Q: What is the target, and where does the antibody sit on it?

A: It is a Knr4/Smi1-like domain-containing protein from Bacillales. The site spans helices and neighbouring loops.

Q: Here is the target sequence: MNVNWIMSKPLRDEKEVSRFENMLGIVLPEDYKVCVDYNNAGRPRPNVFDTAHRKELVAKALLSFDQSHVENIWTTYENLKNQLPKLIVPFMSDQFGNYICFDYRTSNEITVVLWDHELSHQNITEGIIYIANSFSEFVEGLYELN

And here is the starting antibody Fv: VH: QVQLQESGPGLVKPSETLSLTCTVSGFSDDFPVIHWVRQAPGKGLEWLGVIFVLRKTKYNTPFTSRLTISVDTSKNQFSLKLSSVTAADTAVYYCARQNLGALDHWGQGTLVTVSS VL: EIVLTQSPDFQSVTPKEKVTITCRASQSVWNFLHWYQQKPDQSPKLLIKHASTLASGIPSRFSGSGSGTDFTLTINSLEAEDAATYYCQQSSNYPFTFGQGTKLEIK

Predicted starting complex, target first:
């Protein structure tokens, strides 16, 4: 695990993660929940990732589970729920105004995808871009620009 | 529009398994997170359990050893099985759809009587 | 498990009066508290979600307030059709739980 999480903001109420799960009727990935326990709202370093067709994209921050924080998962989900495809759940912002999300659409796996809101407007079928098979794979794939 | 309808036998003998089905229509409009709730005659509402996305279930504590909730997505059917029933399990059984934690659509309910 | 205690258990009321029903949680449920109306031989119907948001199709004489542990359902001008049993329910923690119910009857 070569990622350092900076600027983390501790949760004031540890039950906020389970309340979010209950609200959506989902179970979040365990590796992600362990990360949030220590690194809520954290910013990864290194922070660069690729997709198959887009390179040098930049992760910004885990969305906080504390509703009082500026970039929080509660407000983000509420603002985006009518724009996101069904079963796509944002968990991290990127540096370009898009979101890194969990994809629940496959029956047995929770994968990591990019939701590009501009592509969703222009081409409904291309707003979801695969990144990784899991949260841990996504994090382990982060790299630094030279 | 989401609609829910419970079905199953109205009479079950003690020690046998109560088996109910909830048929959900309008599934294409939403991913249904389905709860089961029961109400004994003249009593309040008792939450039994839920089935989540990817078929994850949670059960109320007294029922963890006897209750099974499942789904057949090809038929839009949710099932409840409660084993080893007694007269205390006599109730109207409801299925209900969750929207952000609230149960915003309920089936009509089906009475199950446990009697020898 | 979070226990929800409603008050009163029963109330006989006159049309046009203001009715207040309370729900107290044994620990904080934040705003994940919902209210239901159940008429005889019918399924429960959602009235209020998330403490204070009126559900679709519910008359504006119904309102909800509160957060944390103390919640109130208010019927500002009771109508005869409001005779029913009212339940609060929390979705903050498993297991989900209901209050014991409040029965309203019309005098």
């Amino acid at each position: 695990m070569n990622v350092n999480w900076i600027m983390s903001k501790p949760l004031r109420d540890e039950k906020e993660v389970s309340r979010f799960e209950n609200m959506l009727g989902i179970v979040l990935p365990e590796d992600y929940k362990v990360c949030v326990d220590y690194n809520n709202a954290g910013r990864p370093r290194p922070n660069v990732f690729d997709t198959a067709h887009r390179k040098e994209l930049v992760a910004k921050a885990l969305l906080s589970f504390d509703q009082s924080h500026v970039e929080n998962i509660w407000t983000t989900y509420e603002n985006l729920k009518n724009q996101l495809p069904k079963l796509i759940v944002p968990f991290m912002s990127d540096q370009f105004g898009n979101y890194i999300c969990f994809d629940y659409r496959t029956s047995n796996e929770i994968t990591v995808v990019l939701w590009d809101h501009e592509l969703s407007h222009q081409n409904i079928t291309e707003g979801i871009i695969y990144i990784a098979n899991s949260f841990s794979e996504f994090v382990e794939g982060l790299y630094e620009l030279n | 529009q989401v609609q829910l309808q419970e079905s199953g036998p109205g009479l079950v003998k003690p020690s046998e398994t109560l088996s109910l089905t909830c048929t959900v229509s309008g599934f294409s409009d939403d991913f249904p997170v389905i709860h089961w709730v029961r109400q004994a005659p003249g009593k309040g509402l008792e939450w039994l359990g839920v089935i989540f996305v990817l078929r994850k279930t949670k059960y109320n504590t007294p029922f963890t050893s006897r209750l099974t909730i499942s789904v057949d997505t090809s038929k839009n059917q949710f099932s409840l099985k409660l084993s080893s029933v007694t007269a205390a399990d006599t109730a109207v059984y409801y299925c209900a759809r969750q929207n952000l934690g609230a149960l915003d659509h309920w089936g009509q309910g089906t009475l199950v009587t446990v009697s020898s | 498990e979070i226990v929800l205690t409603q008050s009163p258990d029963f109330q006989s009321v006159t049309p046009k009066e203001k009715v207040t029903i309370t729900c107290r949680a044994s620990q904080s449920v934040w705003n994940f508290l919902h209210w239901y109306q159940q008429k005889p031989d019918q399924s429960p119907k959602l009235l209020i979600k998330h403490a204070s948001t009126l559900a679709s199709g519910i008359p504006s004489r119904f309102s909800g307030s509160g957060s944390g542990t103390d919640f109130t359902l208010t019927i500002n001008s009771l109508e005869a059709e409001d005779a029913a049993t009212y339940y609060c329910q929390q979705s903050s923690n498993y297991p989900f739980t209901f209050g014991q119910g409040t029965k309203l009857e019309i005098k």

How are designs compared?

A: Each is set against the baseline, the best design so far. All structures and outcomes are computed from models of the interface, not measured. Antibody residues are marked heavy or light, and numbering is sequential along each chain.

Q: What does light Trp30Ser do?

A: Predicted affinity increases, and this becomes the baseline. The CDR-L1 tryptophan lies against target Glu16, Arg19, Gln67 and Trp74, whereas serine only grazes Arg19. However, heavy Gly101 gains a backbone hydrogen bond with target Met23, so removing bulk may let the antibody settle better.

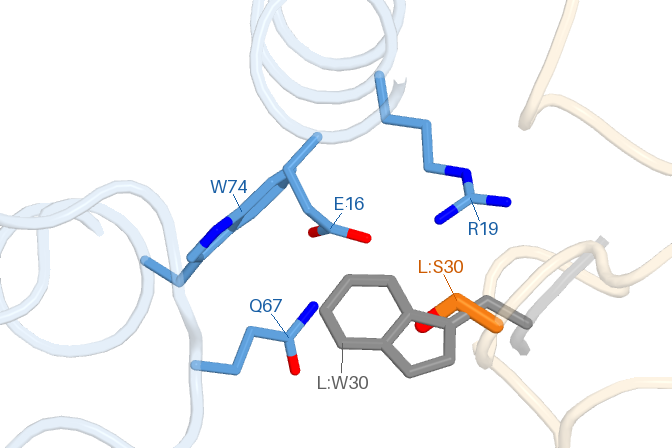
Light Trp30Ser, with the old side chain gray, the new one orange, and target Glu16, Arg19, Gln67 and Trp74 blue. These views use one predicted model apiece and draw its polar contacts as dashes; only those that persist from model to model count as bonds in the text.

Q: And heavy Asp29Trp, in CDR-H1?

A: Predicted affinity is about unchanged, so the baseline stays. Either side chain only brushes target Lys86, which suggests this position contributes little.

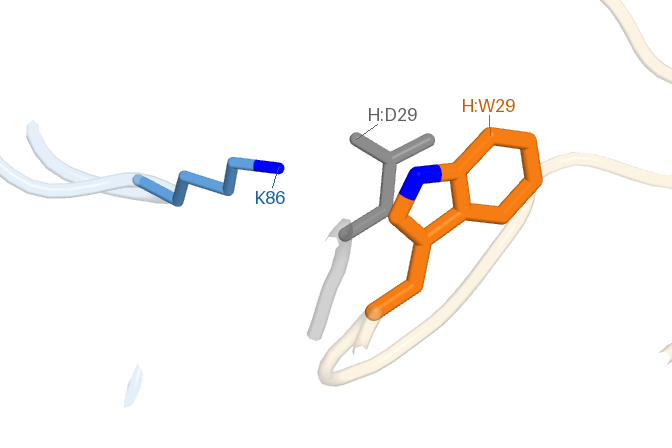
Heavy Asp29Trp beside target Lys86.

Q: How does light Ser92Thr fare?

A: It is predicted to bind far worse. This CDR-L3 serine hydrogen-bonds to target Arg19. Threonine still touches the arginine but loses that bond, perhaps because its methyl group misdirects the hydroxyl. Backbone bonds from light Ser28 to target Arg19 and heavy Gly101 to target Met23 also disappear.

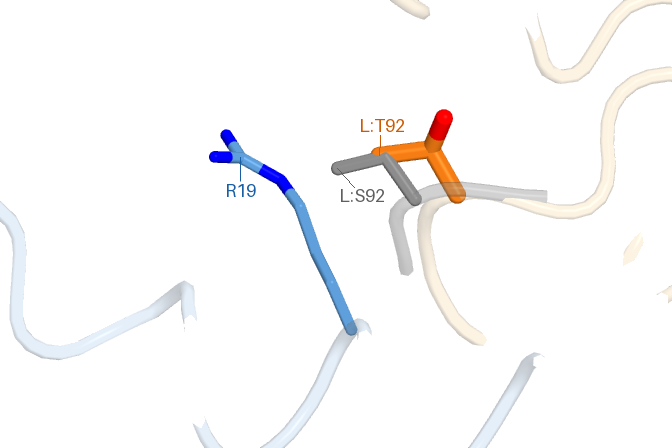
Light Ser92Thr beside target Arg19.

Q: What about light Val29Ile?

A: It is far inferior by the score. Valine scarcely reaches target Arg19, and the isoleucine design has no reliable placement, so contacts do not explain the result.

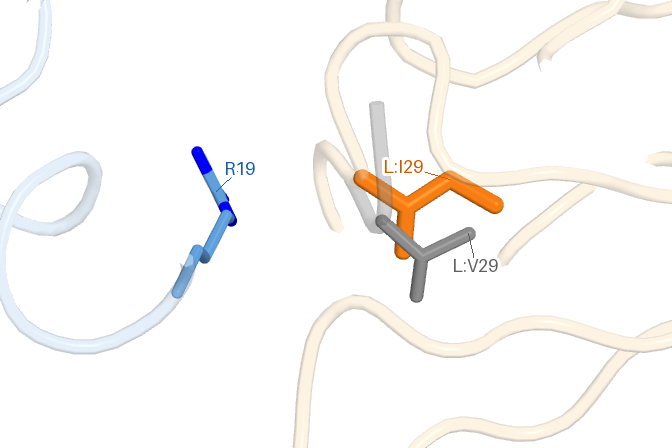
Light Val29Ile near target Arg19.

Q: What happens with light Ser92Asp?

A: Predicted affinity decreases. Aspartate forms salt bridges with target Lys15 and Arg19, but their respective hydrogen bonds to light Gln27 and the light Ser28 backbone are lost. The new charge pairs apparently fail to repay that disruption.

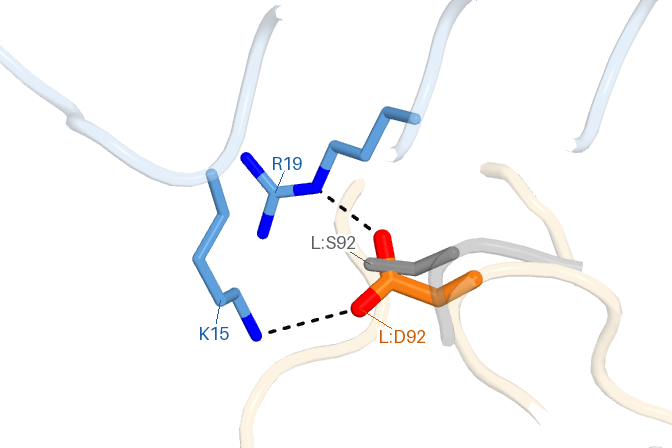
Light Ser92Asp with target Lys15 and Arg19.

Q: And heavy Val33Tyr?

A: The design is predicted to bind much worse. The CDR-H1 valine rests on target Gly25, while tyrosine leaves the complex uncertain. Glycine allows a close approach to the backbone, probably leaving no room for a ring.

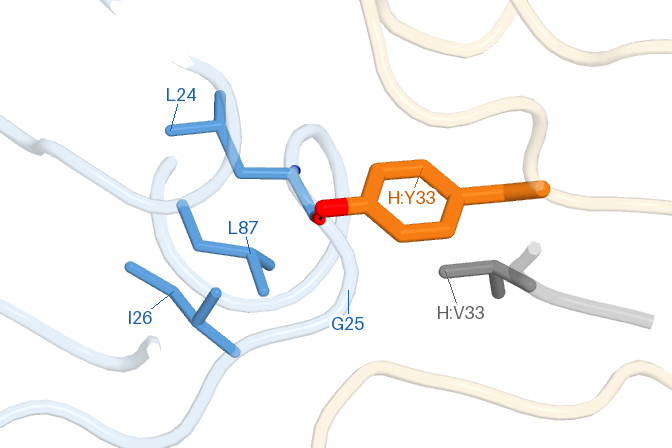
Heavy Val33Tyr with target Leu24, Gly25, Ile26 and Leu87.

Q: How does light Asn93Glu compare?

A: It is superior by the score and joins light Trp30Ser in the baseline. Both residues only skim target Lys15 and Asn22, though light Ser30 now packs against target Arg19. A negative charge near lysine and arginine plausibly helps.

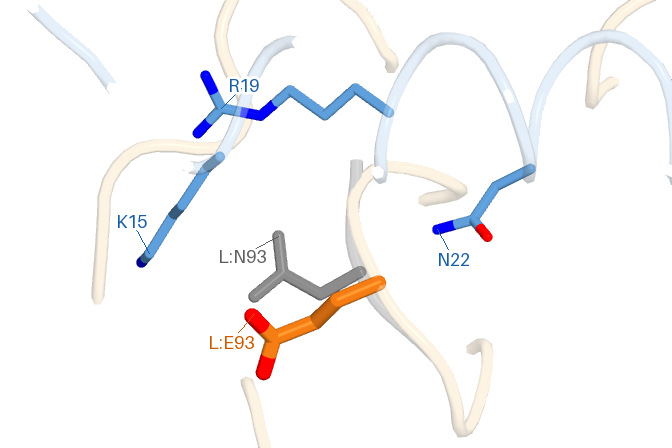
Light Asn93Glu with target Lys15, Arg19 and Asn22.

Q: What does heavy Leu100Lys do in CDR-H3?

A: Predicted affinity decreases. Lysine keeps leucine's contact with target Met23 and adds a salt bridge to target Glu78, but approaches the positive target Lys81. Light Ser30 also loses its packing on target Arg19, and light Phe32 on target Met23. Repulsion and looser packing may outweigh the bridge.

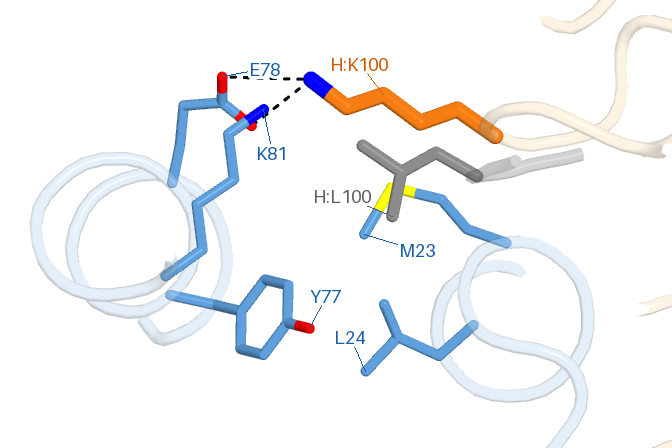
Heavy Leu100Lys with target Met23, Glu78 and Lys81.

Q: And light Ser92Gln?

A: It is far inferior by the score. No dependable complex emerges, so its contacts are unknown. Glutamine may be too long for the spot where serine bonds to target Arg19.

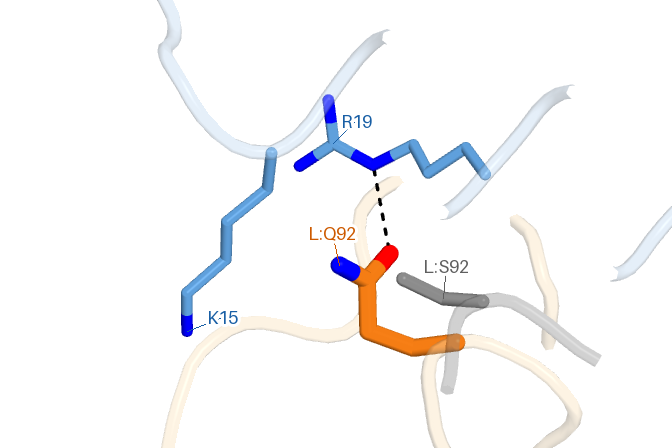
Light Ser92Gln near target Lys15 and Arg19.

Q: What about heavy Gly101Arg?

A: Predicted affinity decreases sharply. The CDR-H3 glycine bonds backbone to backbone with target Met23, and the arginine design cannot be placed with confidence. Such a close approach probably excludes a large side chain.

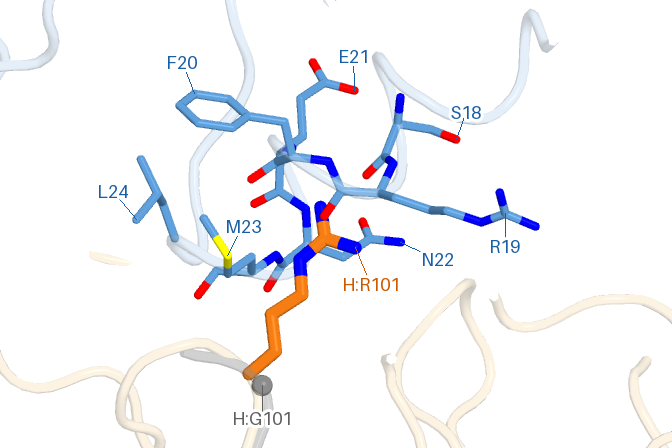
Heavy Gly101Arg laid onto the earlier design's pose, beside target Ser18 through Leu24.

Q: How does light Ser92Asp fare with light Glu93 present?

A: It is predicted to bind far worse. The salt bridges to target Lys15 and Arg19 form again and the same hydrogen bonds vanish, now along with light Ser30's packing on Arg19. Repulsion between the adjacent acids might add to the cost.

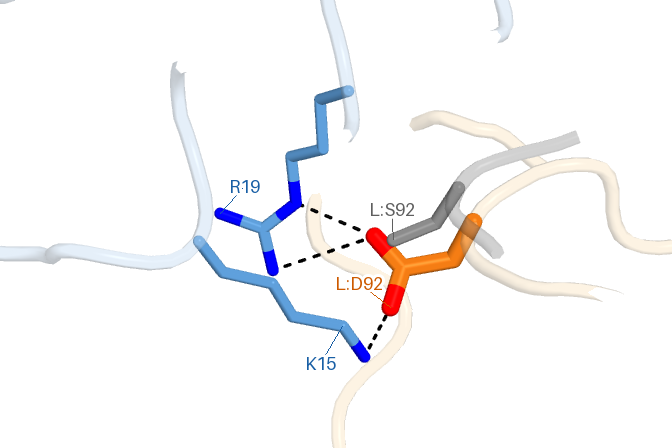
Light Ser92Asp beside target Lys15 and Arg19.

Q: And heavy Leu54Thr, in CDR-H2?

A: That design is inferior by the score. Leucine contacts target Ser107 and Ile110, while threonine meets Tyr104 instead. Heavy Leu100 and light Ser91 gain backbone bonds to target Met23 and Asn22 respectively, but leucine's nonpolar reach seems to matter more.

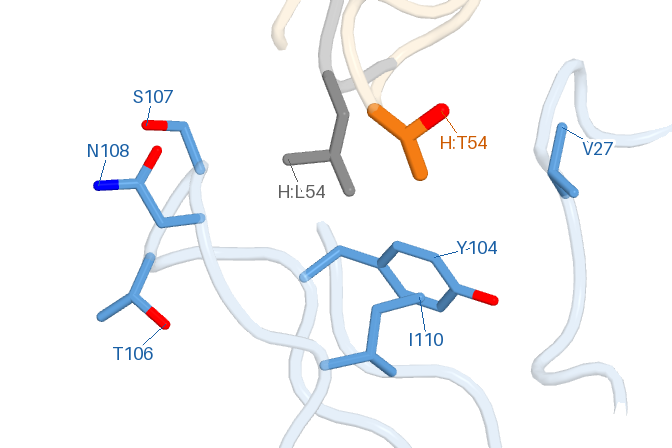
Heavy Leu54Thr with target Tyr104, Ser107 and Ile110.

Q: What does light Ser30Tyr do?

A: Predicted affinity decreases greatly. Serine sits against target Arg19, whereas tyrosine yields no trustworthy arrangement. Together with the tryptophan comparison, this suggests that large aromatics fit poorly here.

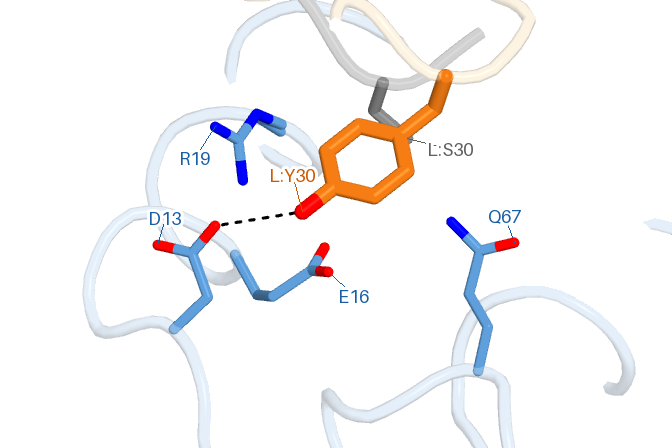
Light Ser30Tyr with target Asp13, Glu16, Arg19 and Gln67.

Q: And light Phe32Tyr?

A: It is predicted to bind much worse. This CDR-L1 phenylalanine nestles against target Arg19, Met23 and Trp74. Tyrosine loses the methionine, and light Ser30's packing on target Arg19 also goes. The added hydroxyl may be hard to accommodate in partly nonpolar surroundings.

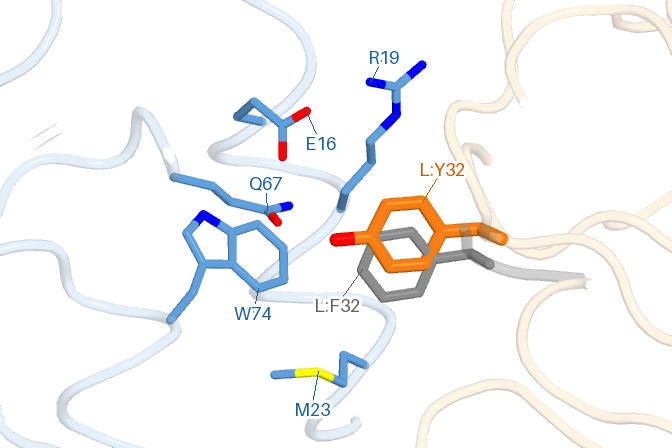
Light Phe32Tyr with target Arg19, Met23 and Trp74.

Q: How about heavy Phe52Leu?

A: It is predicted to bind better and is carried into the baseline. The CDR-H2 phenylalanine covers target Gly25, Ile26 and Val27. Leucine keeps only Gly25, while heavy Lys56 gains contact with target Val27. The smaller residue may let the loops fit more comfortably, though contacts alone do not establish that.

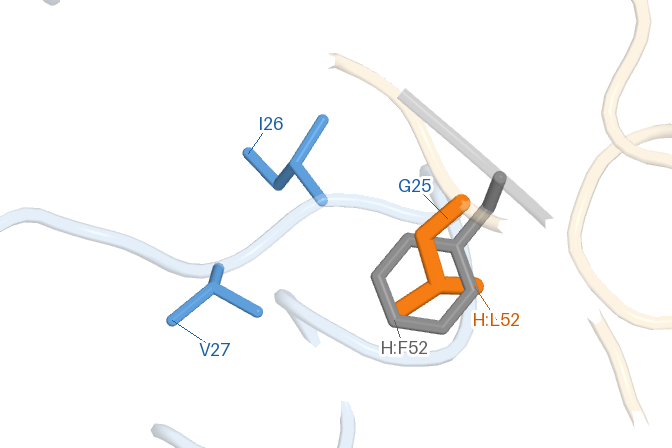
Heavy Phe52Leu with target Gly25, Ile26 and Val27.

Q: What happens with light Phe32Val?

A: Predicted affinity decreases. Valine retains target Arg19 but loses Met23 and Trp74, presumably being too short. Light Ser91 gains a backbone bond to target Asn22 and light Ser92 packs against target Arg19, apparently without making up the loss.

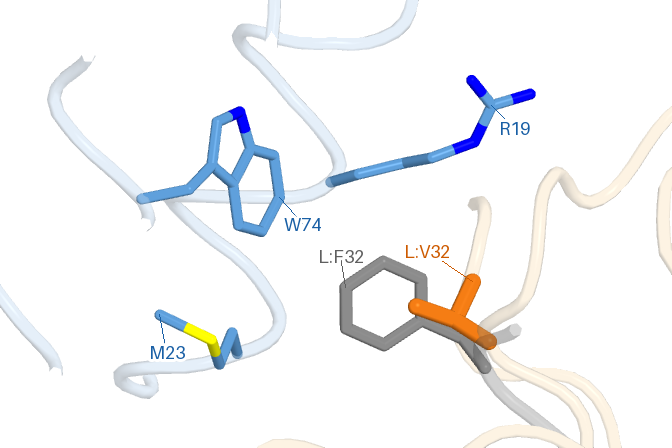
Light Phe32Val with target Arg19, Met23 and Trp74.

Q: And heavy Gln98Leu?

A: It is about level by the score, and the baseline stands. The CDR-H3 glutamine hydrogen-bonds to the backbone of target Asn22 and Met23, whereas leucine merely brushes Asn22 through Gly25. A new backbone bond between heavy Leu100 and target Met23 may compensate.

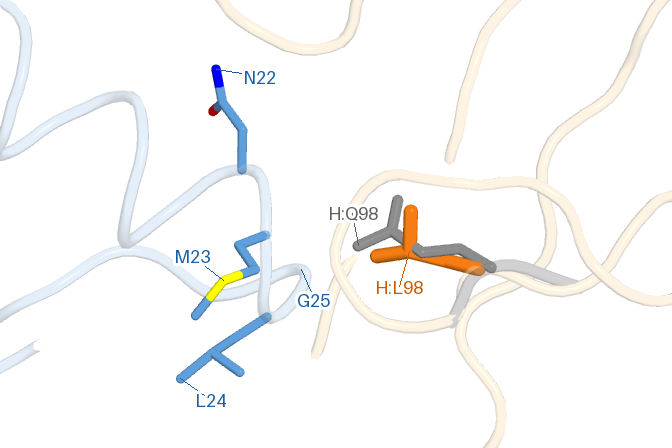
Heavy Gln98Leu with target Asn22, Met23, Leu24 and Gly25.

Q: Which design ranks highest overall?

A: The one combining light Trp30Ser/Asn93Glu with heavy Phe52Leu, which is predicted to bind far better than the start. Its interface is modelled with confidence, and light Glu93 now forms a salt bridge with target Lys15.

Its sequence is: VH: QVQLQESGPGLVKPSETLSLTCTVSGFSDDFPVIHWVRQAPGKGLEWLGVILVLRKTKYNTPFTSRLTISVDTSKNQFSLKLSSVTAADTAVYYCARQNLGALDHWGQGTLVTVSS VL: EIVLTQSPDFQSVTPKEKVTITCRASQSVSNFLHWYQQKPDQSPKLLIKHASTLASGIPSRFSGSGSGTDFTLTINSLEAEDAATYYCQQSSEYPFTFGQGTKLEIK

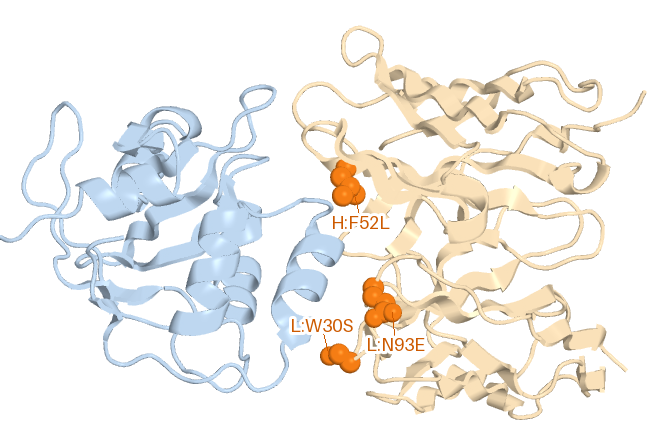
The whole complex, with the target pale blue, the antibody pale orange, and side chains that differ from the start as orange spheres.

Q: What does this target want from a binder?

A: Around target Lys15 and Arg19, the predictions favor small serines at light 30 and 92, with the negative charge at light 93. Target Met23 is best met by nonpolar side chains: leucine at heavy 100 and phenylalanine at light 32, which also reaches target Trp74. Glycine at heavy 101 appears to permit a close backbone approach.

Around target Gly25, they favor modest aliphatic residues, heavy Val33 and Leu52, with heavy Leu54 extending to target Ile110. Heavy Val53, which is not varied, adds a backbone bond to target Gly25 and contacts target Ile26, Leu87 and Tyr104. Heavy 29 and 98 each tolerate the one replacement examined.

The predictions argue against bulk at light 30, heavy 33 and heavy 101, lysine at heavy 100, and even small changes to light Val29, Phe32 or Ser92. They favor preserving the surrounding packing and hydrogen bonds over adding a salt bridge that disturbs them.